# Substitutions in a minibinder against a CdiI immunity protein

The binder covered a patch where strands and loops meet on a CdiI immunity protein domain-containing protein from Enterobacterales. The strands offered mostly nonpolar side chains. Beside them lay a loop bearing asparagine, cysteine, aspartate and methionine, a cluster of acidic groups, and the phenylalanine that ends the target sequence.

Target sequence: MFIVYLWDKVVGESITALEDFPGNESFLIRDDRCRYPLLSELSNCDMEIFSDEQLGELREEISNLMRYELSGQDVQDYLLSVIALIDQADSDSKSILFSPF

Starting binder, 91 residues: SARRRERLRRLMMRLKKKFEAMPPEEQAEFRRKFLFFLHNPGRPGEEYEGMSDEEREEMAESVLRSPEVSVEHLLRAAQAAFLALRALRRQ

A model of the two together, with the target as the first chain:
């Protein structure tokens, strides 16, 4: 399961975390580097931090997951919460951290 | 190399399974300490960068063989494997 954090990379602290969504690695990890250059960097073995101009790209990739790849209200609601967190990170000049631990 | 990366990946996945078997309180302690290490590798980070693959694998196997493992021992094994994986991404 990935934990998704609002992350302050300057002080090295998590500000908040999204509610747990078991099995989210199954839809967050993408294999298509052309369509999903950022989400294809996710793995069960590593942490990824997205910041600054990457946040707009990440937001678009999550939106594309919702539009074209995935169905189910639970998953859609969760991905909306990811988008809200990205928007907060962008507004506050913070980061998004994906952790497989 | 691709073989070395895949070996470290599998090792990390085995350590992750051990983490997932821990009580929630210990998982939270592990996460907090791992996130701190990510920002401040410090002297432990220097020690792990100096480890051979054999030393790293022996540390992890000691943890994986034990039916009960402390957060500290699991944390050290995971941090060492993580830094090695990160170093391979830079190549």
């Amino acid at each position: 399961m990935f934990i998704v954090y609002l992350w302050d990379k300057v002080v090295g602290e998590s500000i908040t975390a999204l509610e747990d969504f078991p099995g989210n690695e199954s839809f967050l990890i993408r294999d298509d580097r052309c369509r999903y250059p950022l989400l294809s960097e996710l793995s069960n073995c590593d942490m990824e931090i997205f910041s600054d101009e990457q946040l707009g790209e990440l937001r678009e990739e999550i939106s594309n997951l919702m539009r074209y790849e995935l169905s189910g209200q639970d998953v859609q609601d969760y991905l909306l919460s990811v988008i809200a967190l990205i928007d907060q990170a962008d507004s506050d000049s913070k980061s998004i951290l994906f952790s497989p631990f | 190399s691709a073989r070395r990366r895949e070996r470290l990946r599998r090792l990390m996945m085995r350590l992750k399974k051990k983490f997932e078997a821990m009580p929630p309180e210990e998982q939270a302690e592990f996460r907090r300490k791992f996130l701190f290490f990510l920002h401040n590798p410090g002297r432990p980070g220097e020690e792990y960068e100096g480890m051979s693959d054999e030393e790293r694998e022996e540390m992890a196997e000691s943890v994986l063989r034990s039916p009960e493992v402390s957060v500290e021992h699991l944390l050290r094994a995971a941090q060492a494997a993580f830094l090695a994986l990160r170093a391979l991404r830079r190549q």

Nothing was measured in the lab, so every structure and outcome here is a computed prediction. Each step made substitutions in the parent, meaning the best design up to that point, and was compared with it.

At the start, binder helix 1 lay against target Asn44, Cys45, Pro100 and Phe101. Helix 2 reached from Phe101 across Met47 to the strands, and helix 5 faced the target's acidic Glu41, Asp46 and Glu48.

## 1. F30V/L35I/L85M

Computationally, the binder carrying F30V/L35I/L85M bound far less well than the parent. In the parent, binder Phe30 had rested on target Phe101, Leu35 had covered target Tyr5, Trp7 and Met47, and Leu85 had grazed target Cys45. The variant could not be placed reliably on the target. Valine and isoleucine branch near the backbone and may have fitted helix 2 poorly, but no single substitution could be blamed.

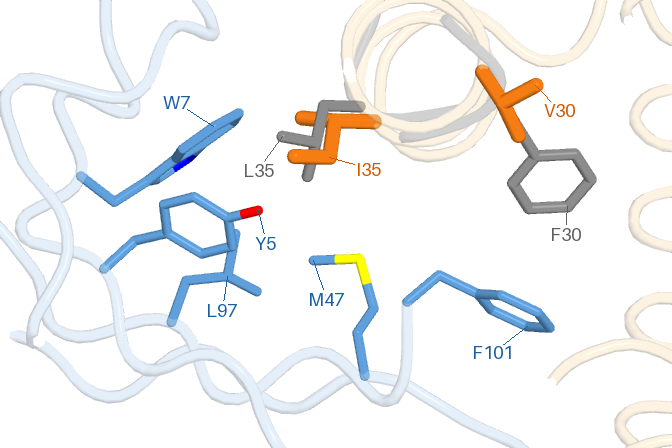
L35I and F30V near target Tyr5, Trp7, Met47 and Phe101, with old side chains in gray, new ones in orange and target residues in blue. These views use one predicted model apiece and draw its polar contacts as dashes; a bond that most other predictions lack is treated as absent in the text.

## 2. F36R

The binder with F36R was predicted to underperform the parent. Phe36, on binder helix 2, had no lasting target contact, and the arginine only brushed target Val11 and Gly12. Elsewhere some contacts formed, including a salt bridge from binder Arg31 to target Asp20, while binder Met13, Lys16 and Phe34 lost contacts with target Cys45, Pro100 and Met47, respectively. The exchange was apparently a poor one.

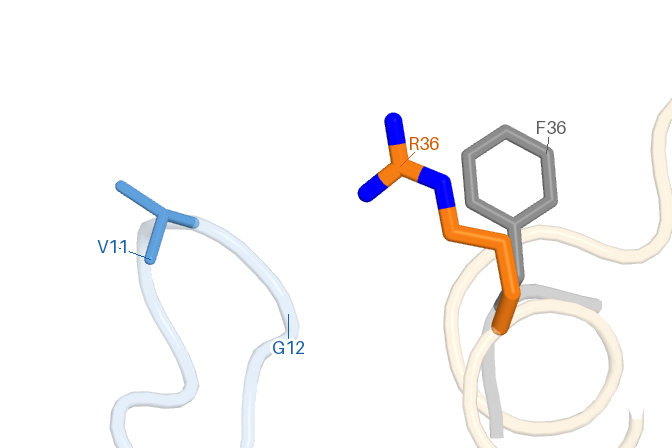
F36R beside target Val11 and Gly12.

## 3. G42E

G42E greatly weakened predicted binding. Neither glycine nor glutamate at this position in binder helix 3 held on to the target. The Arg31 salt bridge to target Asp20 appeared again, with the same losses at binder Met13, Lys16 and Phe34 as in step 2. The effect seemed indirect, and the contacts did not explain its size.

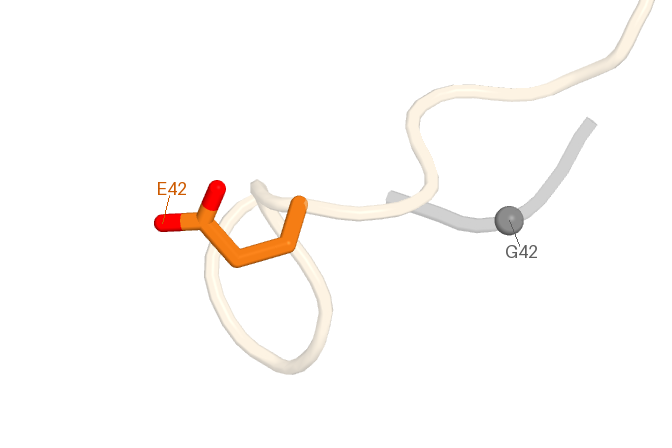
G42E, with the old binder overlaid on the new pose and no target residue near enough to draw.

## 4. K16Y/R31H

In the K16Y/R31H variant, the modelled association was much weaker than in the parent. Binder Lys16 had hydrogen-bonded to target Asn44 and the Pro100 backbone while lying along Pro100 and Phe101. Binder Arg31 had touched target Ile3 and Phe101 and bonded to the Phe101 backbone. No dependable pose remained. Both original side chains pair a flexible nonpolar stem with a charged tip, which rigid rings probably could not imitate.

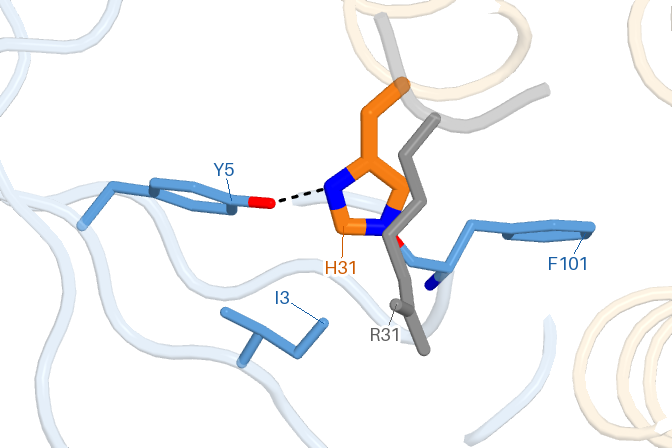
R31H near target Ile3, Tyr5 and Phe101.

## 5. F34Y/L35M/L38N

Once F34Y/L35M/L38N was made, the binder was expected to grip the target far more loosely than the parent did. These helix 2 residues had all pressed against target Met47, with Leu35 also reaching Tyr5 and Trp7. The variant's position on the target was uncertain. Adding a hydroxyl and an amide around a methionine may have spoiled the nonpolar fit, although the substitutions were not separated.

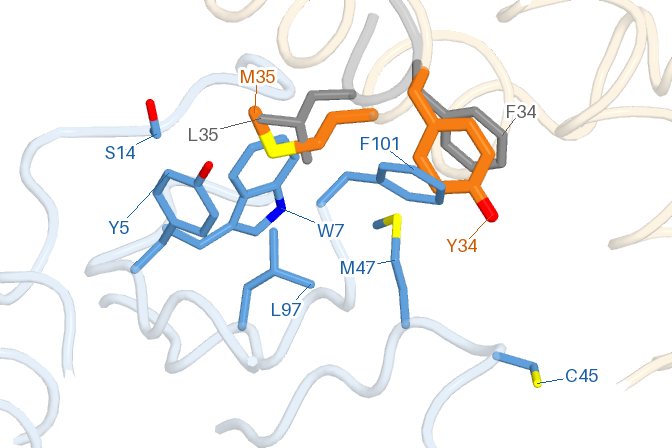
L35M and F34Y near target Tyr5, Trp7, Met47 and Phe101.

## 6. K16L/L35F/R89T

Predicted engagement of the target by the K16L/L35F/R89T variant waned sharply, and no credible complex emerged. Leucine could not supply the hydrogen bonds of binder Lys16, and phenylalanine added bulk where Leu35 had met the target strands. Threonine removed the charge through which binder Arg89 had paired with target Glu41, Asp46 and Glu48. Any of these could have contributed.

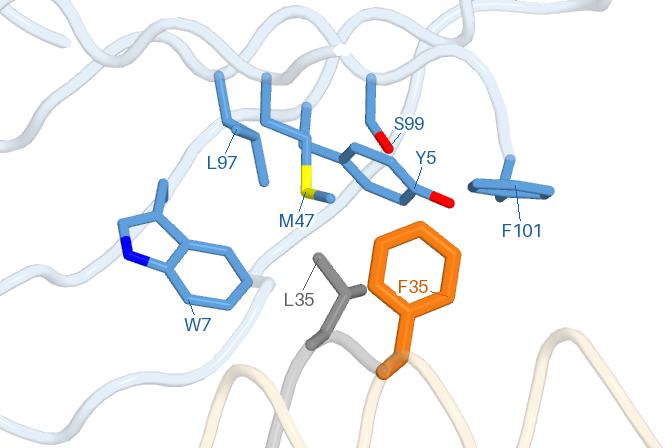
L35F among target Tyr5, Trp7, Met47 and Leu97.

## 7. G42E/A78V

Computationally, the binder carrying G42E/A78V bound favorably compared with the parent, and it became the new parent. Glu42 still stayed clear of the target. On binder helix 5, Ala78 had made no steady contact, but valine reached target Phe101. Binder Lys16 gained a bond to the target Asn44 backbone, Arg31 paired with target Asp20, and Phe34 met target Pro100, while Phe34, Leu35 and Arg86 lost contacts with target Met47.

Since G42E alone had fared very poorly, A78V made the difference in this background, plausibly by enclosing more of the Phe101 ring.

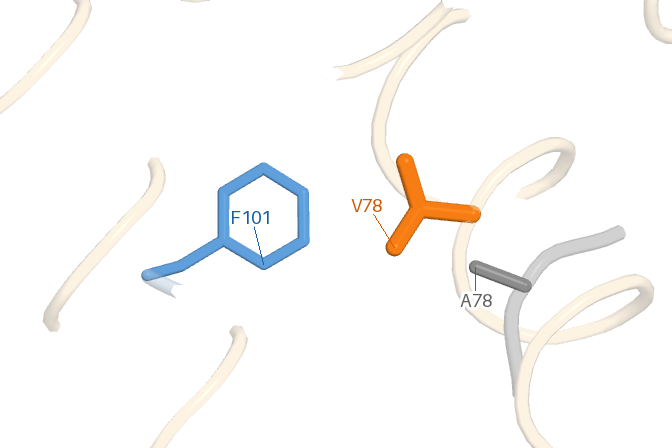
A78V beside target Phe101.

## 8. R3E/F82W

The binder with R3E/F82W fell short of the parent in the prediction. Position 3, on binder helix 1, was off the interface with either charge. Binder Phe82 had lain against target Asp46 and Met47; tryptophan left Met47 but stayed on Asp46 and hydrogen-bonded to it. Binder Phe34 moved from target Pro100 back to Met47, and the bonds that Lys16 and Arg31 had gained in step 7 disappeared, perhaps outweighing the new one.

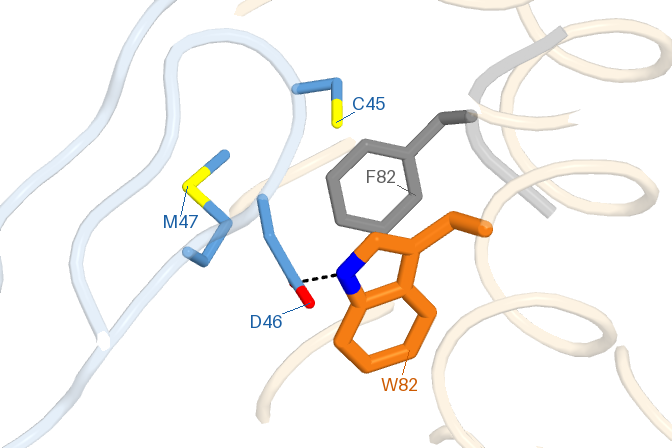
F82W near target Cys45, Asp46 and Met47.

## 9. K33D/E49L

K33D/E49L weakened computed binding. Neither binder position, 33 in helix 2 or 49 in a loop, had a steady target contact before or after. Binder Arg86 stopped lying against target Asp46, though their salt bridge survived. An aspartate may have destabilized the helix or been repelled by the acidic target, but the contacts offered little explanation.

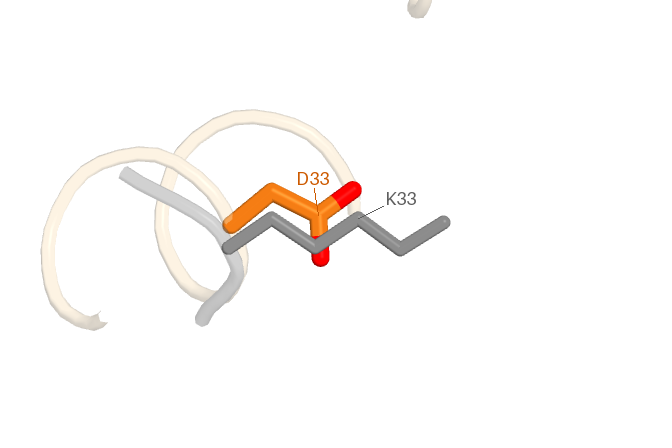
K33D, with no target residue close enough to show.

## 10. K33G/M51P/L64V

In the K33G/M51P/L64V variant, the predicted hold on the target was far weaker than in the parent. These binder sites, in helix 2, a loop and helix 4, all remained outside the interface. Even so, binder Arg31 lost its salt bridge to target Asp20, and Arg86 no longer nestled against target Asp46. Glycine and valine favor helices less than the residues they replaced, and proline restricts the backbone, so the binder's fold may have suffered.

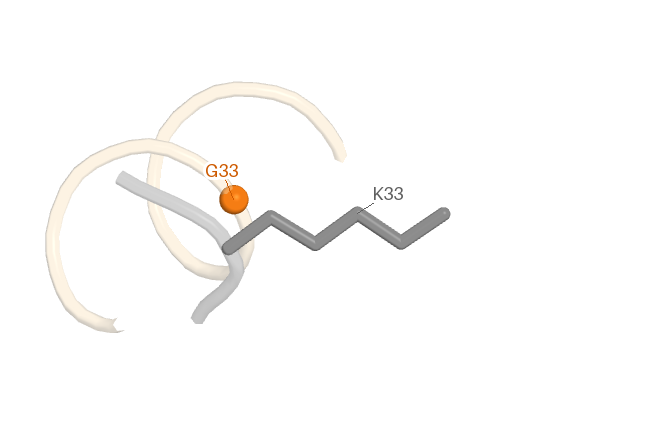
K33G, with no target residue within drawing range.

## 11. F82W

Once F82W was made on its own, the binder was modelled as gripping much more loosely than the parent. As in step 8, the tryptophan bonded to target Asp46 and gave up Met47, while binder Lys16, Arg31 and Phe34 lost their step 7 gains. Tryptophan was therefore enough to cause that rearrangement, possibly because its larger ring did not fit this parent's pose. The contacts did not show why the decline had been milder with R3E.

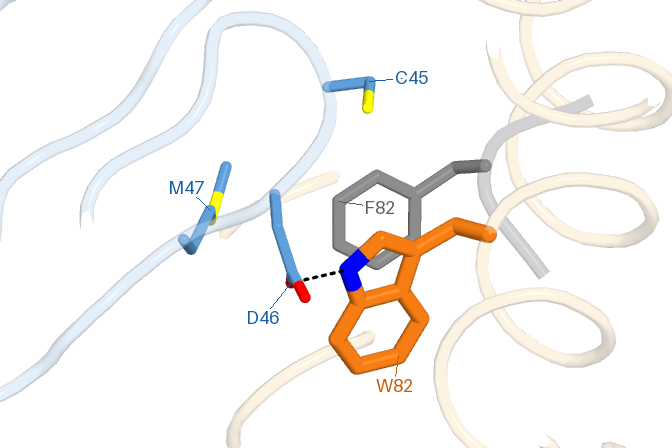
F82W next to target Cys45, Asp46 and Met47.

## 12. L35Y/L38E

Computed engagement by the L35Y/L38E variant waned, and the binder shifted on the target. Binder Leu35 had covered target Tyr5 and Trp7, whereas tyrosine spread over Trp7, Lys9, Gly12, Met47 and Ile49. Glu38 kept the leucine's contact with target Met47 and bonded to its backbone, but brought a negative charge close to target Asp46. Binder Arg31 picked up target Tyr5 and Trp7, while helix 1 lost contacts with target Asn44 and Cys45. Repulsion, added bulk or both may have driven the shift.

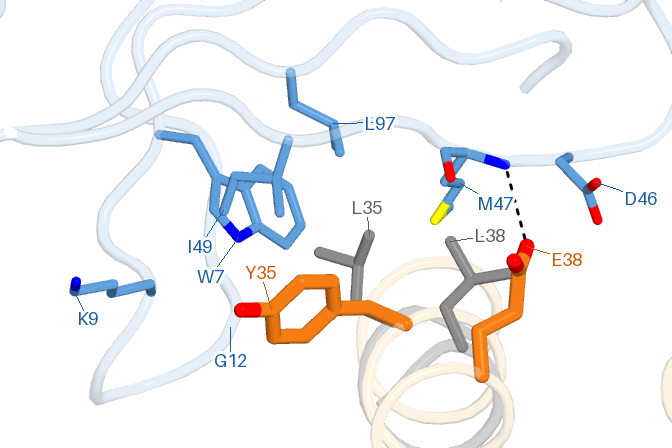
L35Y and L38E near target Trp7, Asp46, Met47 and Ile49, with the old binder overlaid on the new pose.

## 13. F34W/L38F/R86K

Computationally, the binder carrying F34W/L38F/R86K bound comparably to the parent, which was retained. Binder Trp34 kept the phenylalanine's contact with target Phe101, traded Pro100 for Met47 and hydrogen-bonded to Ser99. Phe38 extended beyond target Met47 to Ile49 and Leu97. Binder Lys86 preserved the salt bridge to target Asp46 without the arginine's close packing. Larger rings seemed to be accommodated here, though gains and losses could have cancelled.

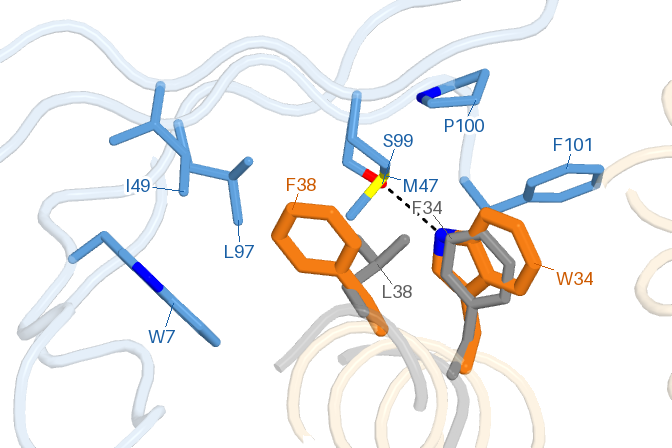
F34W and L38F near target Met47, Ile49, Leu97, Ser99 and Phe101.

## 14. F30D

The binder with F30D was predicted to underperform the parent by a wide margin. Binder Phe30 had rested on target Phe101, and with aspartate no trustworthy pose was found. A short, charged side chain presumably could not replace the ring in this nonpolar cluster.

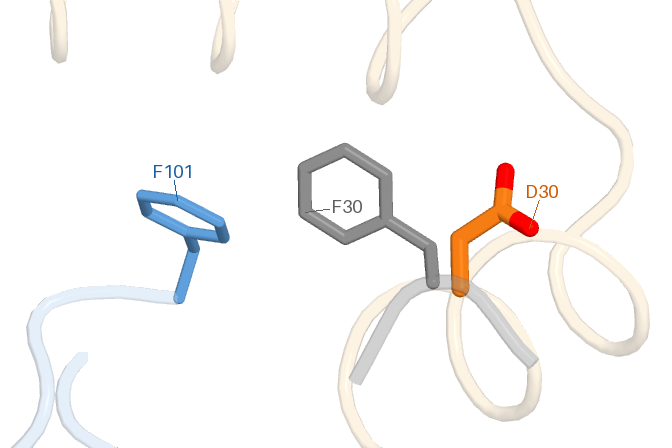
F30D beside target Phe101.

## 15. P23S/P44N/F82W

P23S/P44N/F82W strengthened predicted binding, and all three substitutions were carried forward. Binder positions 23, in a loop, and 44, in helix 3, had no steady target contact in either form. Trp82 again hydrogen-bonded to target Asp46. Binder Leu35 gained contact with target Leu97 and a backbone hydrogen bond to Trp7. Binder Phe34 left target Pro100 and Phe101 for Met47, and Arg31 released target Asp20.

F82W alone had been strongly unfavorable, so one or both proline replacements changed the outcome. A less constrained backbone may have let the binder settle around the larger ring.

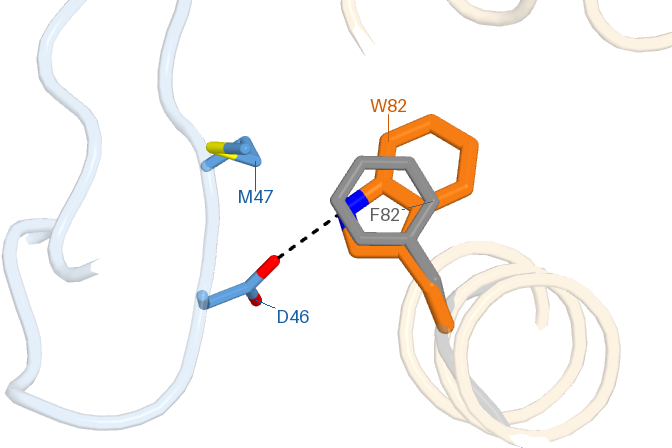
F82W near target Asp46 and Met47, with the old binder overlaid on the new pose.

## 16. K16M

In the K16M variant, the computed interaction was far weaker than in the parent. Binder Lys16 had bonded to the target Asn44 backbone and lain along Pro100 and Phe101. Methionine has similar reach but no charged amine, and the variant lacked a reliable pose. This suggested that the lysine's tip mattered, consistent with the variants carrying tyrosine or leucine here.

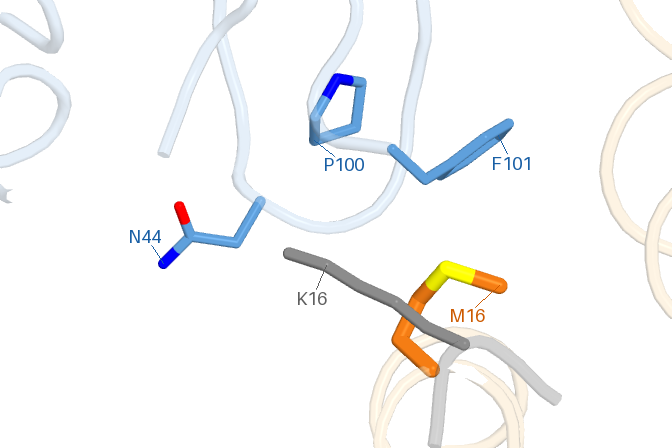
K16M near target Asn44, Pro100 and Phe101.

## 17. L88A

Once L88A was made, the binder was expected to grip more tightly than the parent, and the substitution was kept. Neither leucine nor alanine at this helix 5 position had a lasting target contact, but nearby binder Arg86 gained a salt bridge to target Glu48. The smaller side chain may have let the helix adjust toward the acidic cluster.

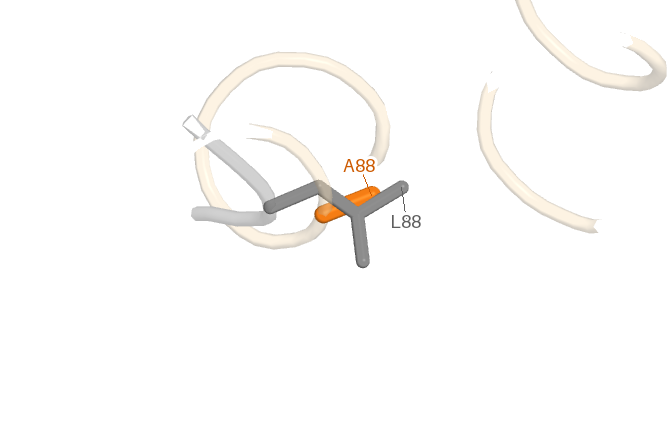
L88A, with no target residue near enough to be drawn.

## 18. M13A

Modelled engagement by the M13A variant dropped steeply. Met13, on binder helix 1, had covered target Asn44 and Cys45, whereas alanine only skimmed Cys45. A methyl group was probably too short to fill the space against this loop.

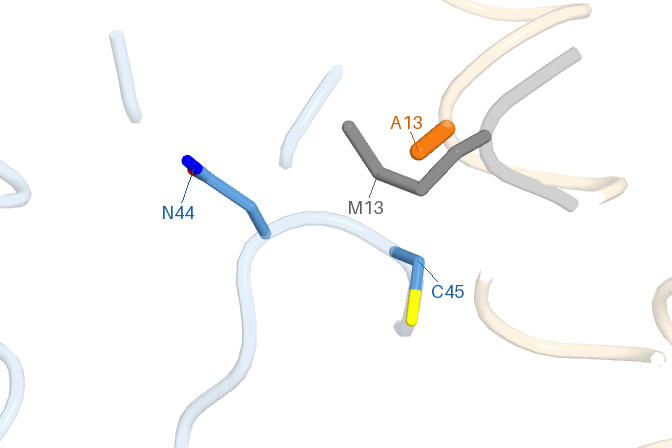
M13A beside target Asn44 and Cys45.

## 19. F30E

Computationally, the binder carrying F30E bound very unfavorably compared with the parent. Binder Phe30 had again lain on target Phe101, and the variant could not be positioned with confidence. Glutamate's extra length over aspartate did not help. Together with the valine-containing variant of step 1, this pointed to a need for a large nonpolar side chain.

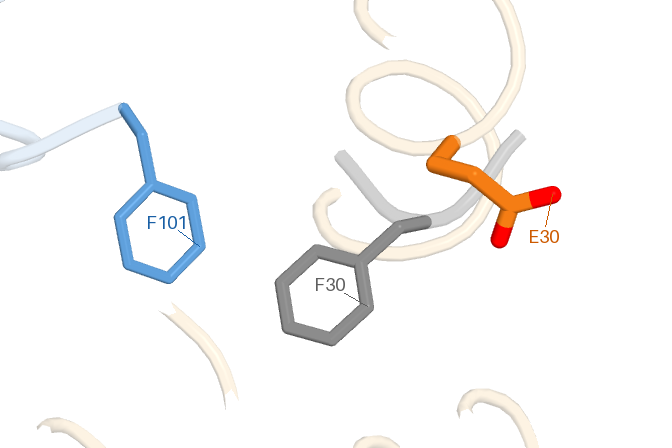
F30E beside target Phe101.

## The best design

The best design came from step 17 and carried P23S/G42E/P44N/A78V/F82W/L88A. It was predicted to bind far better than the starting binder, with a confidently modelled interface. Among the substituted residues, only Val78 and Trp82 contacted the target steadily.

Final sequence: SARRRERLRRLMMRLKKKFEAMSPEEQAEFRRKFLFFLHNPERNGEEYEGMSDEEREEMAESVLRSPEVSVEHLLRAVQAAWLALRAARRQ

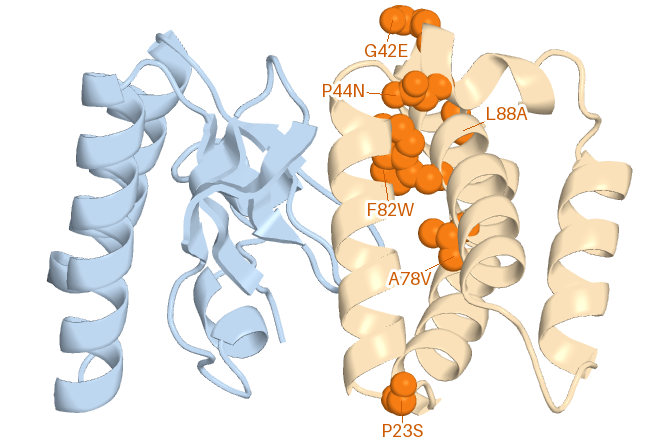
The final complex, with the target in pale blue, the binder in pale orange and side chains that differ from the start as orange spheres.

## What the predictions favor at this site

The predictions favored a nonpolar enclosure around target Phe101, formed by binder Met12, Phe19, Phe30 and Val78 together with the stems of Lys16 and Arg31. Acidic residues at position 30 were strongly disfavored. Along the target's Asn44 and Cys45 loop, the models preferred a long side chain at binder position 13 and lysine at 16, where methionine was no substitute.

Over target Met47 and the strands, they favored hydrophobic residues at binder positions 34, 35 and 38. Larger aromatics at 34 and 38 were tolerated in one combination. Every variant that replaced Leu35 or made position 38 polar did worse, though each also carried other changes.

Facing target Glu41, Asp46 and Glu48, the favored designs kept positive charges at binder positions 86 and 89, and an acidic residue at nearby position 38 appeared best avoided. Trp82 offered a hydrogen bond to Asp46 but was part of an improvement only alongside the proline replacements. Positions away from the interface also moved predicted binding in both directions, so each substitution needed judging in the background that carried it.